The target is a toxin from Thiomicrospira.

Target sequence: MKIELSPKAQEDLSYIWDYTYHQWGTMQAETYVRNIWHAIESLKSSYNSSQSIDFVRAGYRKIQTGSHVIFFKQASDTITVIRILHQQMDISRHLSTDL

Starting nanobody (VHH) sequence, numbered sequentially along the chain: DVQLVESGGGLVQAGGSLRLSCAASGFISSGDIMYWGRQAPGKGREWVSFIFEGLGHTAYASSVKGRFTISRDNAKNTLYLQMNNLKPEDTALYYCAKSSFDSSDRYSVSWGQGTQVTVSS

A model of the two together, with the target as the first chain:
């Protein structure tokens, strides 16, 4: 099982780092990004326990870590992380645009 | 535990290039984050770029995106920062760092002492 990040998820992660760093400093930013990594790594063994969001996009699933929600899908042997969005963002708008 | 030694700094004119190296003398795991930061005189620290091997992710501060490239040579246990099209505002002490959790899940950061980059106009 392989994991990859979409270009948008890469940008999301960079934004989360930059925002957290400027608000709370290096240690908080690193802790938060590492927690996201742990959540993503867990999908290799717990993919089927994640929540389906087919009503928004067929085949998409989500998990939450901290104040963010990780959206992903699987094709073949690869899990693709699509977005990493703050839990308060309009999920329908952000997933339906420019995925 | 991990010792980090930066090199490759120096004086360069605006528009020039430098390649910084950070030699690590210890184990680097896929869960570690390796990064470059910098501190200009009279200013706070700012992050420049990081690589997170576990996610295959590299990221850049907006001020350097498109001009700087972070990379790693696993065989040499060395982190690089290729800096192109340098500007006077890039003048700073550049340091590399590694963050990790130890076997007791304790967060730690190892820093190098830094290498000075000075960009003349």
């Amino acid at each position: 099982m392989k994991i990859e990040l979409s270009p948008k998820a890469q940008e999301d992660l960079s934004y989360i780092w930059d925002y957290t760093y400027h608000q709370w400093g290096t240690m908080q930013a690193e802790t938060y990004v590492r927690n996201i990594w742990h959540a993503i790594e867990s999908l290799k063994s717990s993919y089927n326990s994640s929540q389906s969001i087919d009503f928004v996009r067929a085949g998409y699933r989500k998990i939450q870590t901290g104040s963010h929600v990780i959206f992903f899908k699987q094709a073949s042997d690869t899990i693709t992380v699509i977005r990493i969005l703050h839990q308060q963002m309009d999920i329908s708008r952000h997933l339906s645009t420019d995925l | 535990d991990v010792q980090l030694v930066e090199s490759g700094g120096g004086l360069v004119q605006a528009g020039g290039s430098l390649r910084l190296s950070c030699a690590a003398s210890g184990f680097i795991s896929s869960g570690d984050i390796m990064y470059w930061g910098r501190q200009a005189p009279g200013k706070g620290r700012e992050w420049v770029s990081f690589i997170f091997e576990g996610l295959g992710h590299t990221a850049y501060a907006s001020s350097v995106k498109g001009r700087f490239t972070i990379s790693r040579d696993n065989a040499k246990n060395t982190l690089y920062l290729q800096m192109n099209n340098l500007k006077p505002e890039d003048t700073a002490l550049y340091y590399c760092a590694k963050s990790s959790f130890d076997s007791s899940d304790r967060y730690s950061v190892s820093w190098g002492q830094g290498t000075q980059v000075t960009v003349s106009s």

All structures and binding outcomes here are predicted by computation, and none has been measured in a laboratory.

## Ser99Arg

The Ser99Arg variant, changed in the binder's CDR3, comes out behind the starting design in the prediction. Ser99 hydrogen-bonds to target Glu30 and Arg34, and its backbone also bonds to Arg34. The arginine variant cannot be placed reliably, so crowding by the long side chain is only a possible explanation. The starting design remains the parent.

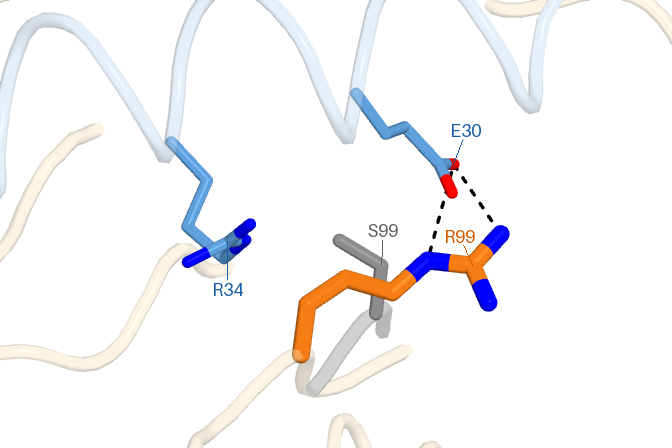
Ser99Arg with target Glu30 and Arg34, showing the old side chain in gray, the new one in orange and target residues in blue. Only one of the repeated predictions is pictured each time, with dashes for its possible hydrogen bonds; the discussion ignores those that don't recur across predictions.

## His57Phe

His57Phe, in CDR2, comes out far ahead in the prediction and becomes the parent. Histidine hydrogen-bonds to target Gln10 and rests against Gln10 and Leu13. Phenylalanine gives up that bond and lies against target Leu13 and Ser14, while binder Tyr35 gains contact with target Trp17. This helical patch appears to suit a nonpolar ring better than a polar one.

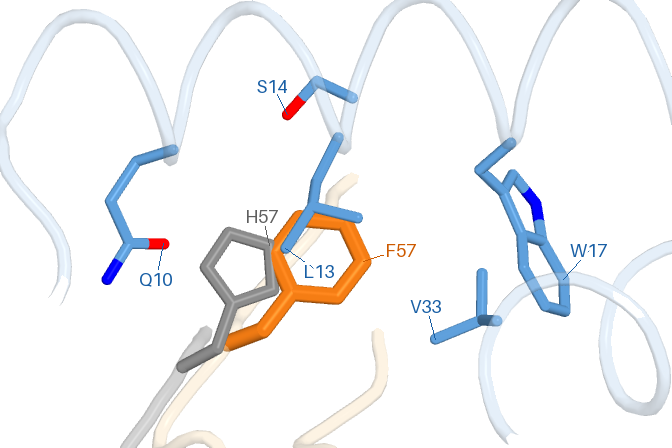
His57Phe with target Gln10, Leu13, Ser14, Trp17 and Val33.

## Phe57Leu

At the same position, Phe57Leu falls behind the parent. Leucine keeps the contact with target Leu13 but not Ser14. Elsewhere, binder Leu55 gains target Leu13, and binder Phe52 loses target Arg34. Hydrophobicity alone seems insufficient, and the broad, flat ring probably covers the helix better. Phe57 stays.

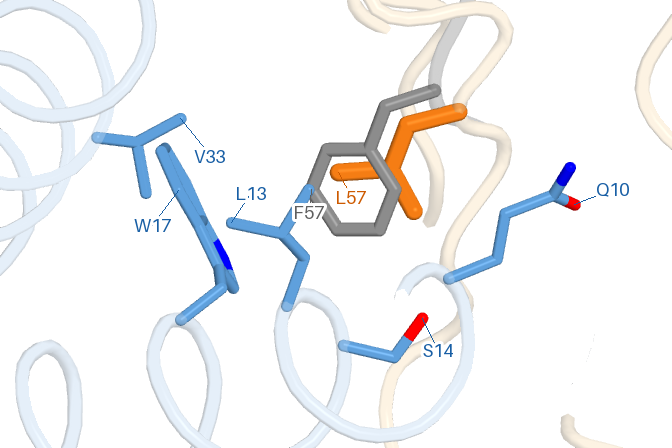
Phe57Leu with target Gln10, Leu13, Ser14, Trp17 and Val33.

## Ser104Asn

The prediction puts Ser104Asn, in CDR3, level with the parent. Neither side chain touches the target consistently, which may be why one small polar residue can replace the other. Target Trp17 gains a contact with binder Phe57 and loses one with binder Tyr35. The change is not kept.

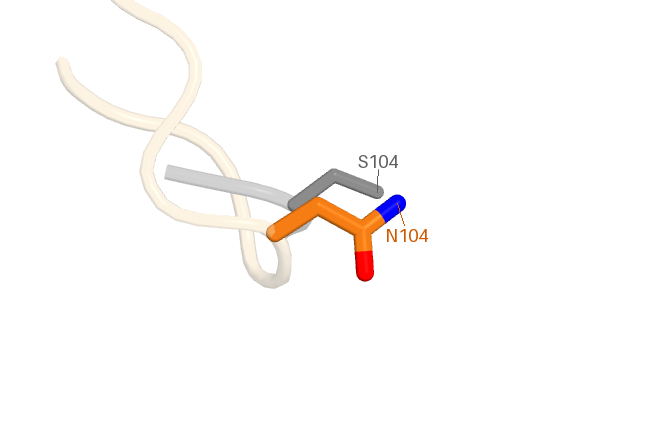
Ser104Asn, with no target residue close enough to draw.

## Leu55Arg

With Leu55Arg in CDR2, the design comes out far behind. Leucine sits against target Leu5 and Trp37, whereas arginine retains only Trp37. Binder Tyr35 also loses its contacts with target Trp17 and Glu30, although binder Trp47 gains target Asp18 and binder Phe50 gains target Val33. The likely cost is placing a charged group on a nonpolar patch, where little can replace the water around it. The parent keeps Leu55.

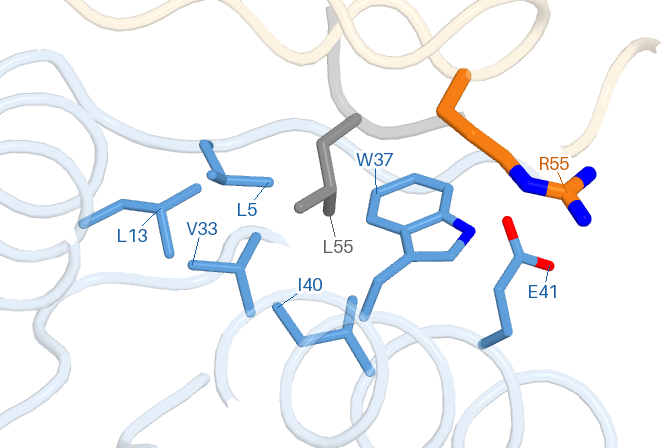
Leu55Arg with target Leu5, Leu13, Val33, Trp37, Ile40 and Glu41.

## Ser99Asp

Ser99Asp lands far behind the parent in the prediction and is dropped. The parent's serine hydrogen-bonds to target Glu30 and, through its backbone, to target Arg34. No dependable binding geometry emerges for the aspartate variant. Repulsion between its carboxylate and that of Glu30 is plausible, but there are no contacts to confirm it.

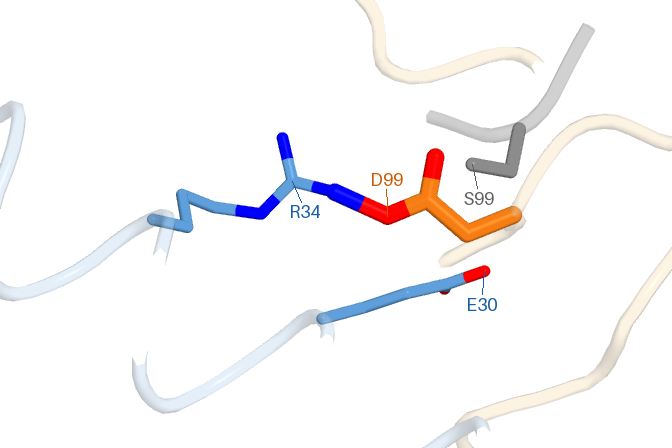
Ser99Asp with target Glu30 and Arg34.

## Ser99Pro

The Ser99Pro variant comes out far behind, so Ser99 stays. Proline touches target Glu30 but makes neither the side-chain hydrogen bond to it nor the backbone bond to target Arg34. Other contacts shift too, with binder Phe57 moving from target Ser14 to Gln10. Proline lacks both a hydroxyl and a backbone NH, and its rigid ring may distort the base of CDR3.

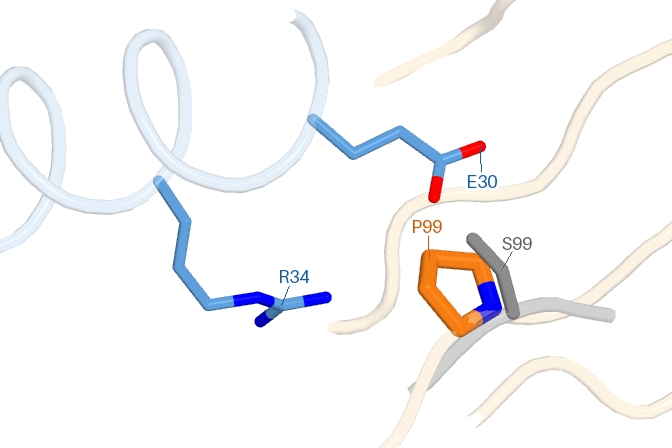
Ser99Pro with target Glu30 and Arg34.

## Gly31Asn

In CDR1, Gly31Asn comes out behind the parent and is not kept. Both residues make a backbone hydrogen bond to target Arg34, so the contacts do not explain the result. The loop may favor a backbone shape that glycine adopts more easily.

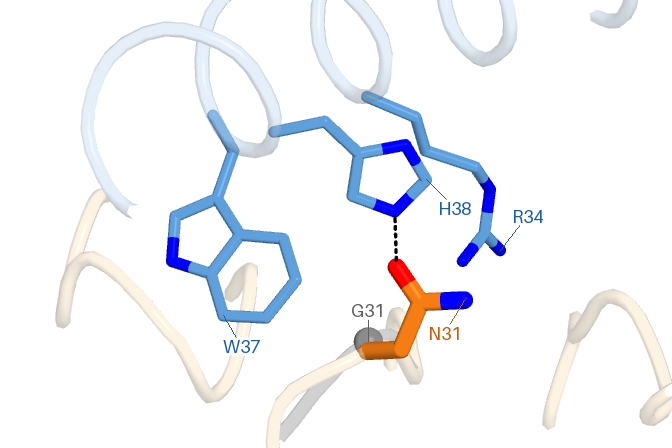
Gly31Asn with target Arg34, Trp37 and His38.

## Gly31Thr

Gly31Thr trails the parent in the prediction. Threonine reaches target Trp37 but loses the backbone hydrogen bond to target Arg34. Since asparagine keeps that bond and still falls behind, the shared problem may be fitting a side chain into this part of the loop. Gly31 is retained.

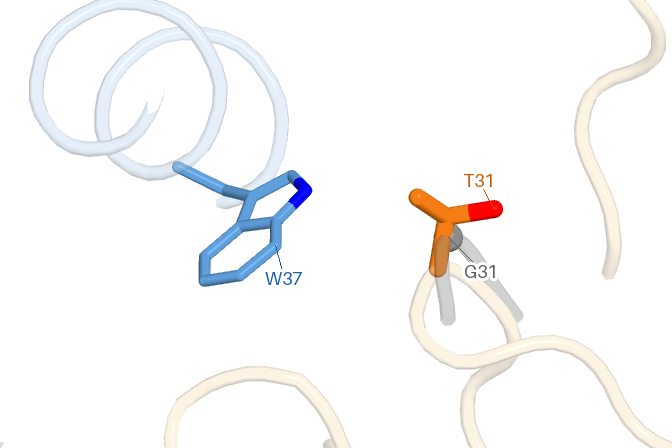
Gly31Thr with target Trp37.

## Gly56Glu

The CDR2 change Gly56Glu finishes about even with the parent. Neither residue makes a lasting contact with the target, so the added charge probably faces solvent. Binder Tyr35 loses its contact with target Trp17 at no evident cost. The parent is unchanged.

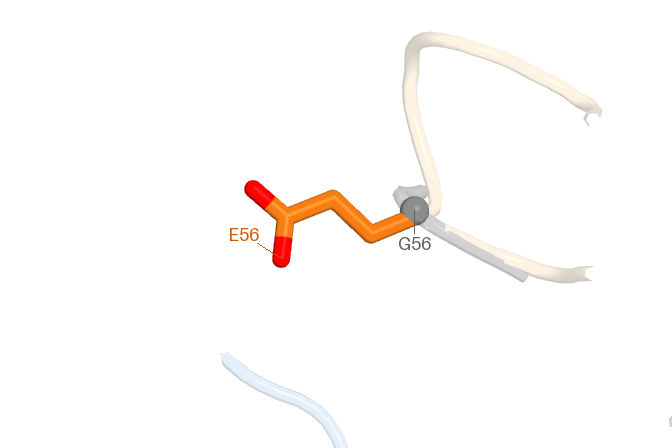
Gly56Glu, with no target residue near enough to show.

## Phe50Trp

Phe50Trp, in CDR2, comes out far behind in the prediction. Phenylalanine lies against target Trp17, while the tryptophan variant has no reliable placement from which to read contacts. One inference is that the space beside Trp17 accommodates a single ring but not the larger indole. Phe50 stays.

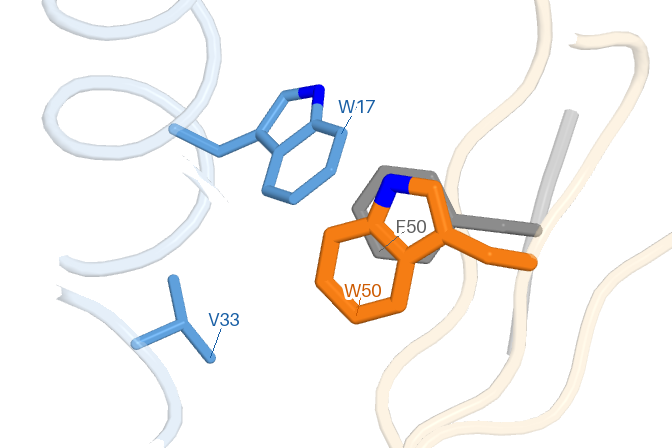
Phe50Trp with target Trp17 and Val33.

## Tyr107Arg

In CDR3, Tyr107Arg comes out ahead and joins Phe57 in the new parent. Tyrosine leans on target Met27 and Glu30 and hydrogen-bonds to Glu30. Arginine keeps the Met27 contact and forms a salt bridge with Glu30. Binder Trp47 also gains a hydrogen bond to target Tyr21, and target Trp17 trades its contact with binder Tyr35 for one with binder Phe57. Arginine likely suits this spot because its aliphatic stem can lie against methionine while its positive tip pairs with the carboxylate.

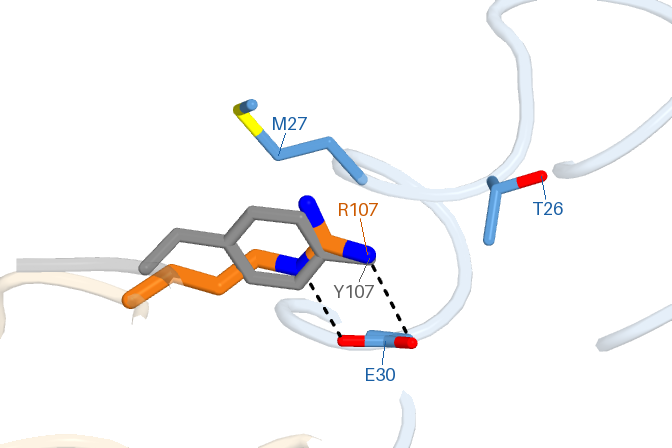
Tyr107Arg with target Thr26, Met27 and Glu30.

## Tyr35Trp

The prediction places Tyr35Trp, in CDR1, behind the parent. Tyrosine rests against target Glu30 and hydrogen-bonds to it, whereas tryptophan only grazes it. Binder Leu55 loses target Leu5 and binder Phe57 loses target Trp17, suggesting that the bulkier ring disturbs the wider fit. The change is dropped.

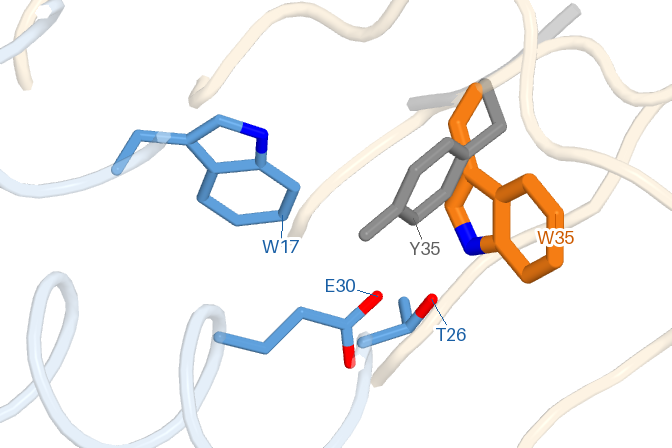
Tyr35Trp with target Trp17, Thr26 and Glu30.

## Tyr35Asp

Tyr35Asp comes out level with the parent and is not carried forward. Aspartate replaces tyrosine's contacts to target Glu30 with a nearby like charge. The hydrogen bonds from binder Ser99 to Glu30 and from binder Trp47 to target Tyr21 also disappear. New packing may compensate, as binder Trp47, Phe50 and Leu55 reach target Thr26, Glu30 and Leu13, respectively. The contacts do not fully explain the tie, but this position seems more sensitive to added bulk than to losing its hydrogen bond.

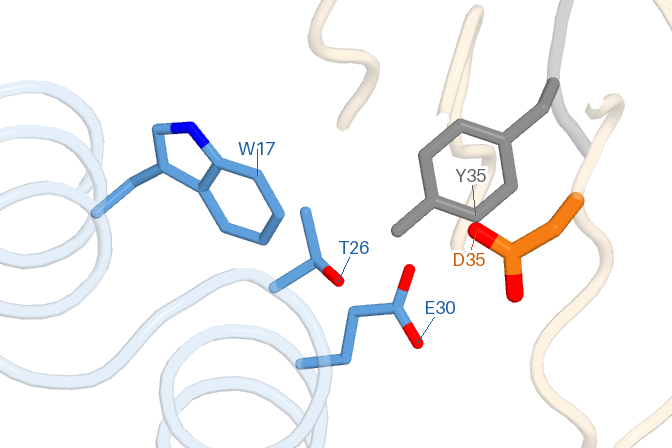
Tyr35Asp with target Trp17, Thr26 and Glu30.

## Asp105Gly

With Asp105Gly in CDR3, the prediction is essentially unchanged. Neither residue holds a steady contact with the target in this comparison, which fits the tolerance for removing the side chain. Binder Phe101 gains contact with target Glu30 without a clear benefit. The parent keeps Asp105.

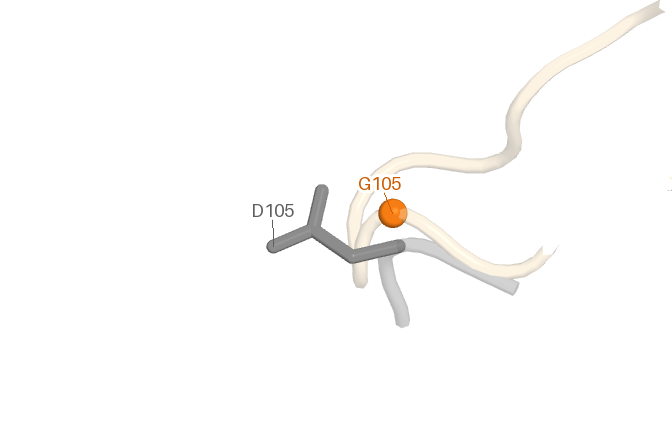
Asp105Gly, with no target residue close enough to draw.

## Ile33Phe

The Ile33Phe variant, changed in CDR1, comes out ahead in the prediction and is kept. Isoleucine touches only target Glu30, while phenylalanine spans Glu30, Val33 and Arg34. The backbone of binder Gly56 gains a hydrogen bond to target Gln10 and binder Phe101 reaches target Glu30, though binder Trp47 loses its bond to target Tyr21. The ring probably fills space along the helix that isoleucine leaves open.

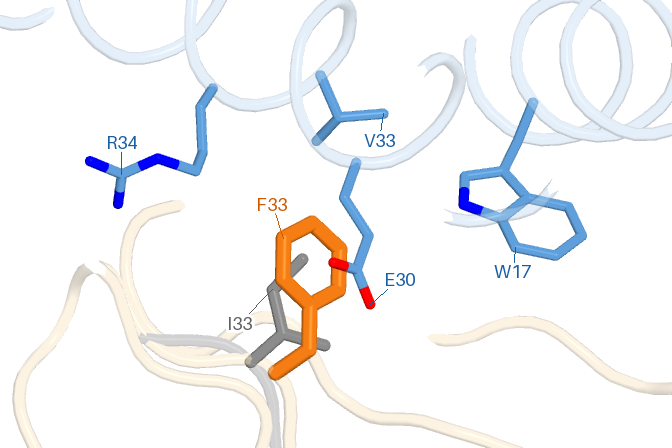
Ile33Phe with target Trp17, Glu30, Val33 and Arg34.

## Final design

The best design carries Ile33Phe, His57Phe and Tyr107Arg. It comes out far ahead of the starting design in the prediction, and its interface is modelled with confidence.

Final sequence: DVQLVESGGGLVQAGGSLRLSCAASGFISSGDFMYWGRQAPGKGREWVSFIFEGLGFTAYASSVKGRFTISRDNAKNTLYLQMNNLKPEDTALYYCAKSSFDSSDRRSVSWGQGTQVTVSS

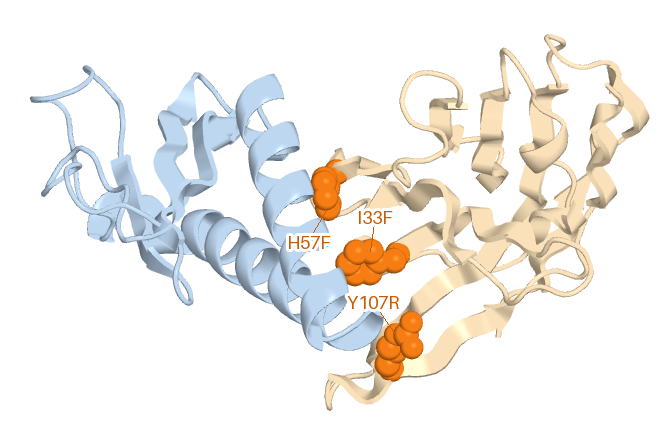
The final complex, with the target in pale blue, the binder in pale orange and the side chains that differ from the start as orange spheres.

## What the target wants

The predictions favor aromatic and other nonpolar side chains across the target's largely helical face. Phenylalanine is preferred at binder position 57, over target Leu13, Ser14, Trp17 and Val33, and at binder position 33, over target Glu30, Val33 and Arg34. Binder Leu55 suits the patch of target Leu5, Trp37 and Ile40, and binder Phe50 fits against target Trp17. Binder Trp47, Phe52 and Phe101 add further aromatic contacts, though no variant tests them.

Around target Glu30 and Arg34, the predictions favor polar partners of the right size: arginine at binder position 107 for a salt bridge to Glu30, serine at 99 for a compact hydrogen bond to it, and glycine at 31, whose backbone bonds to Arg34. Binder Tyr35 also bonds to Glu30, but aspartate does about as well there. Binder positions 56, 104 and 105 each tolerate the one change tried, although in the final model Gly56 bonds to target Gln10 and Asp105 forms a salt bridge with target Arg34.

For predicted binding, the changes to avoid in the binder are tryptophan at 35 or 50, arginine at 55, leucine or histidine at 57, asparagine or threonine at 31, and arginine, aspartate or proline at 99.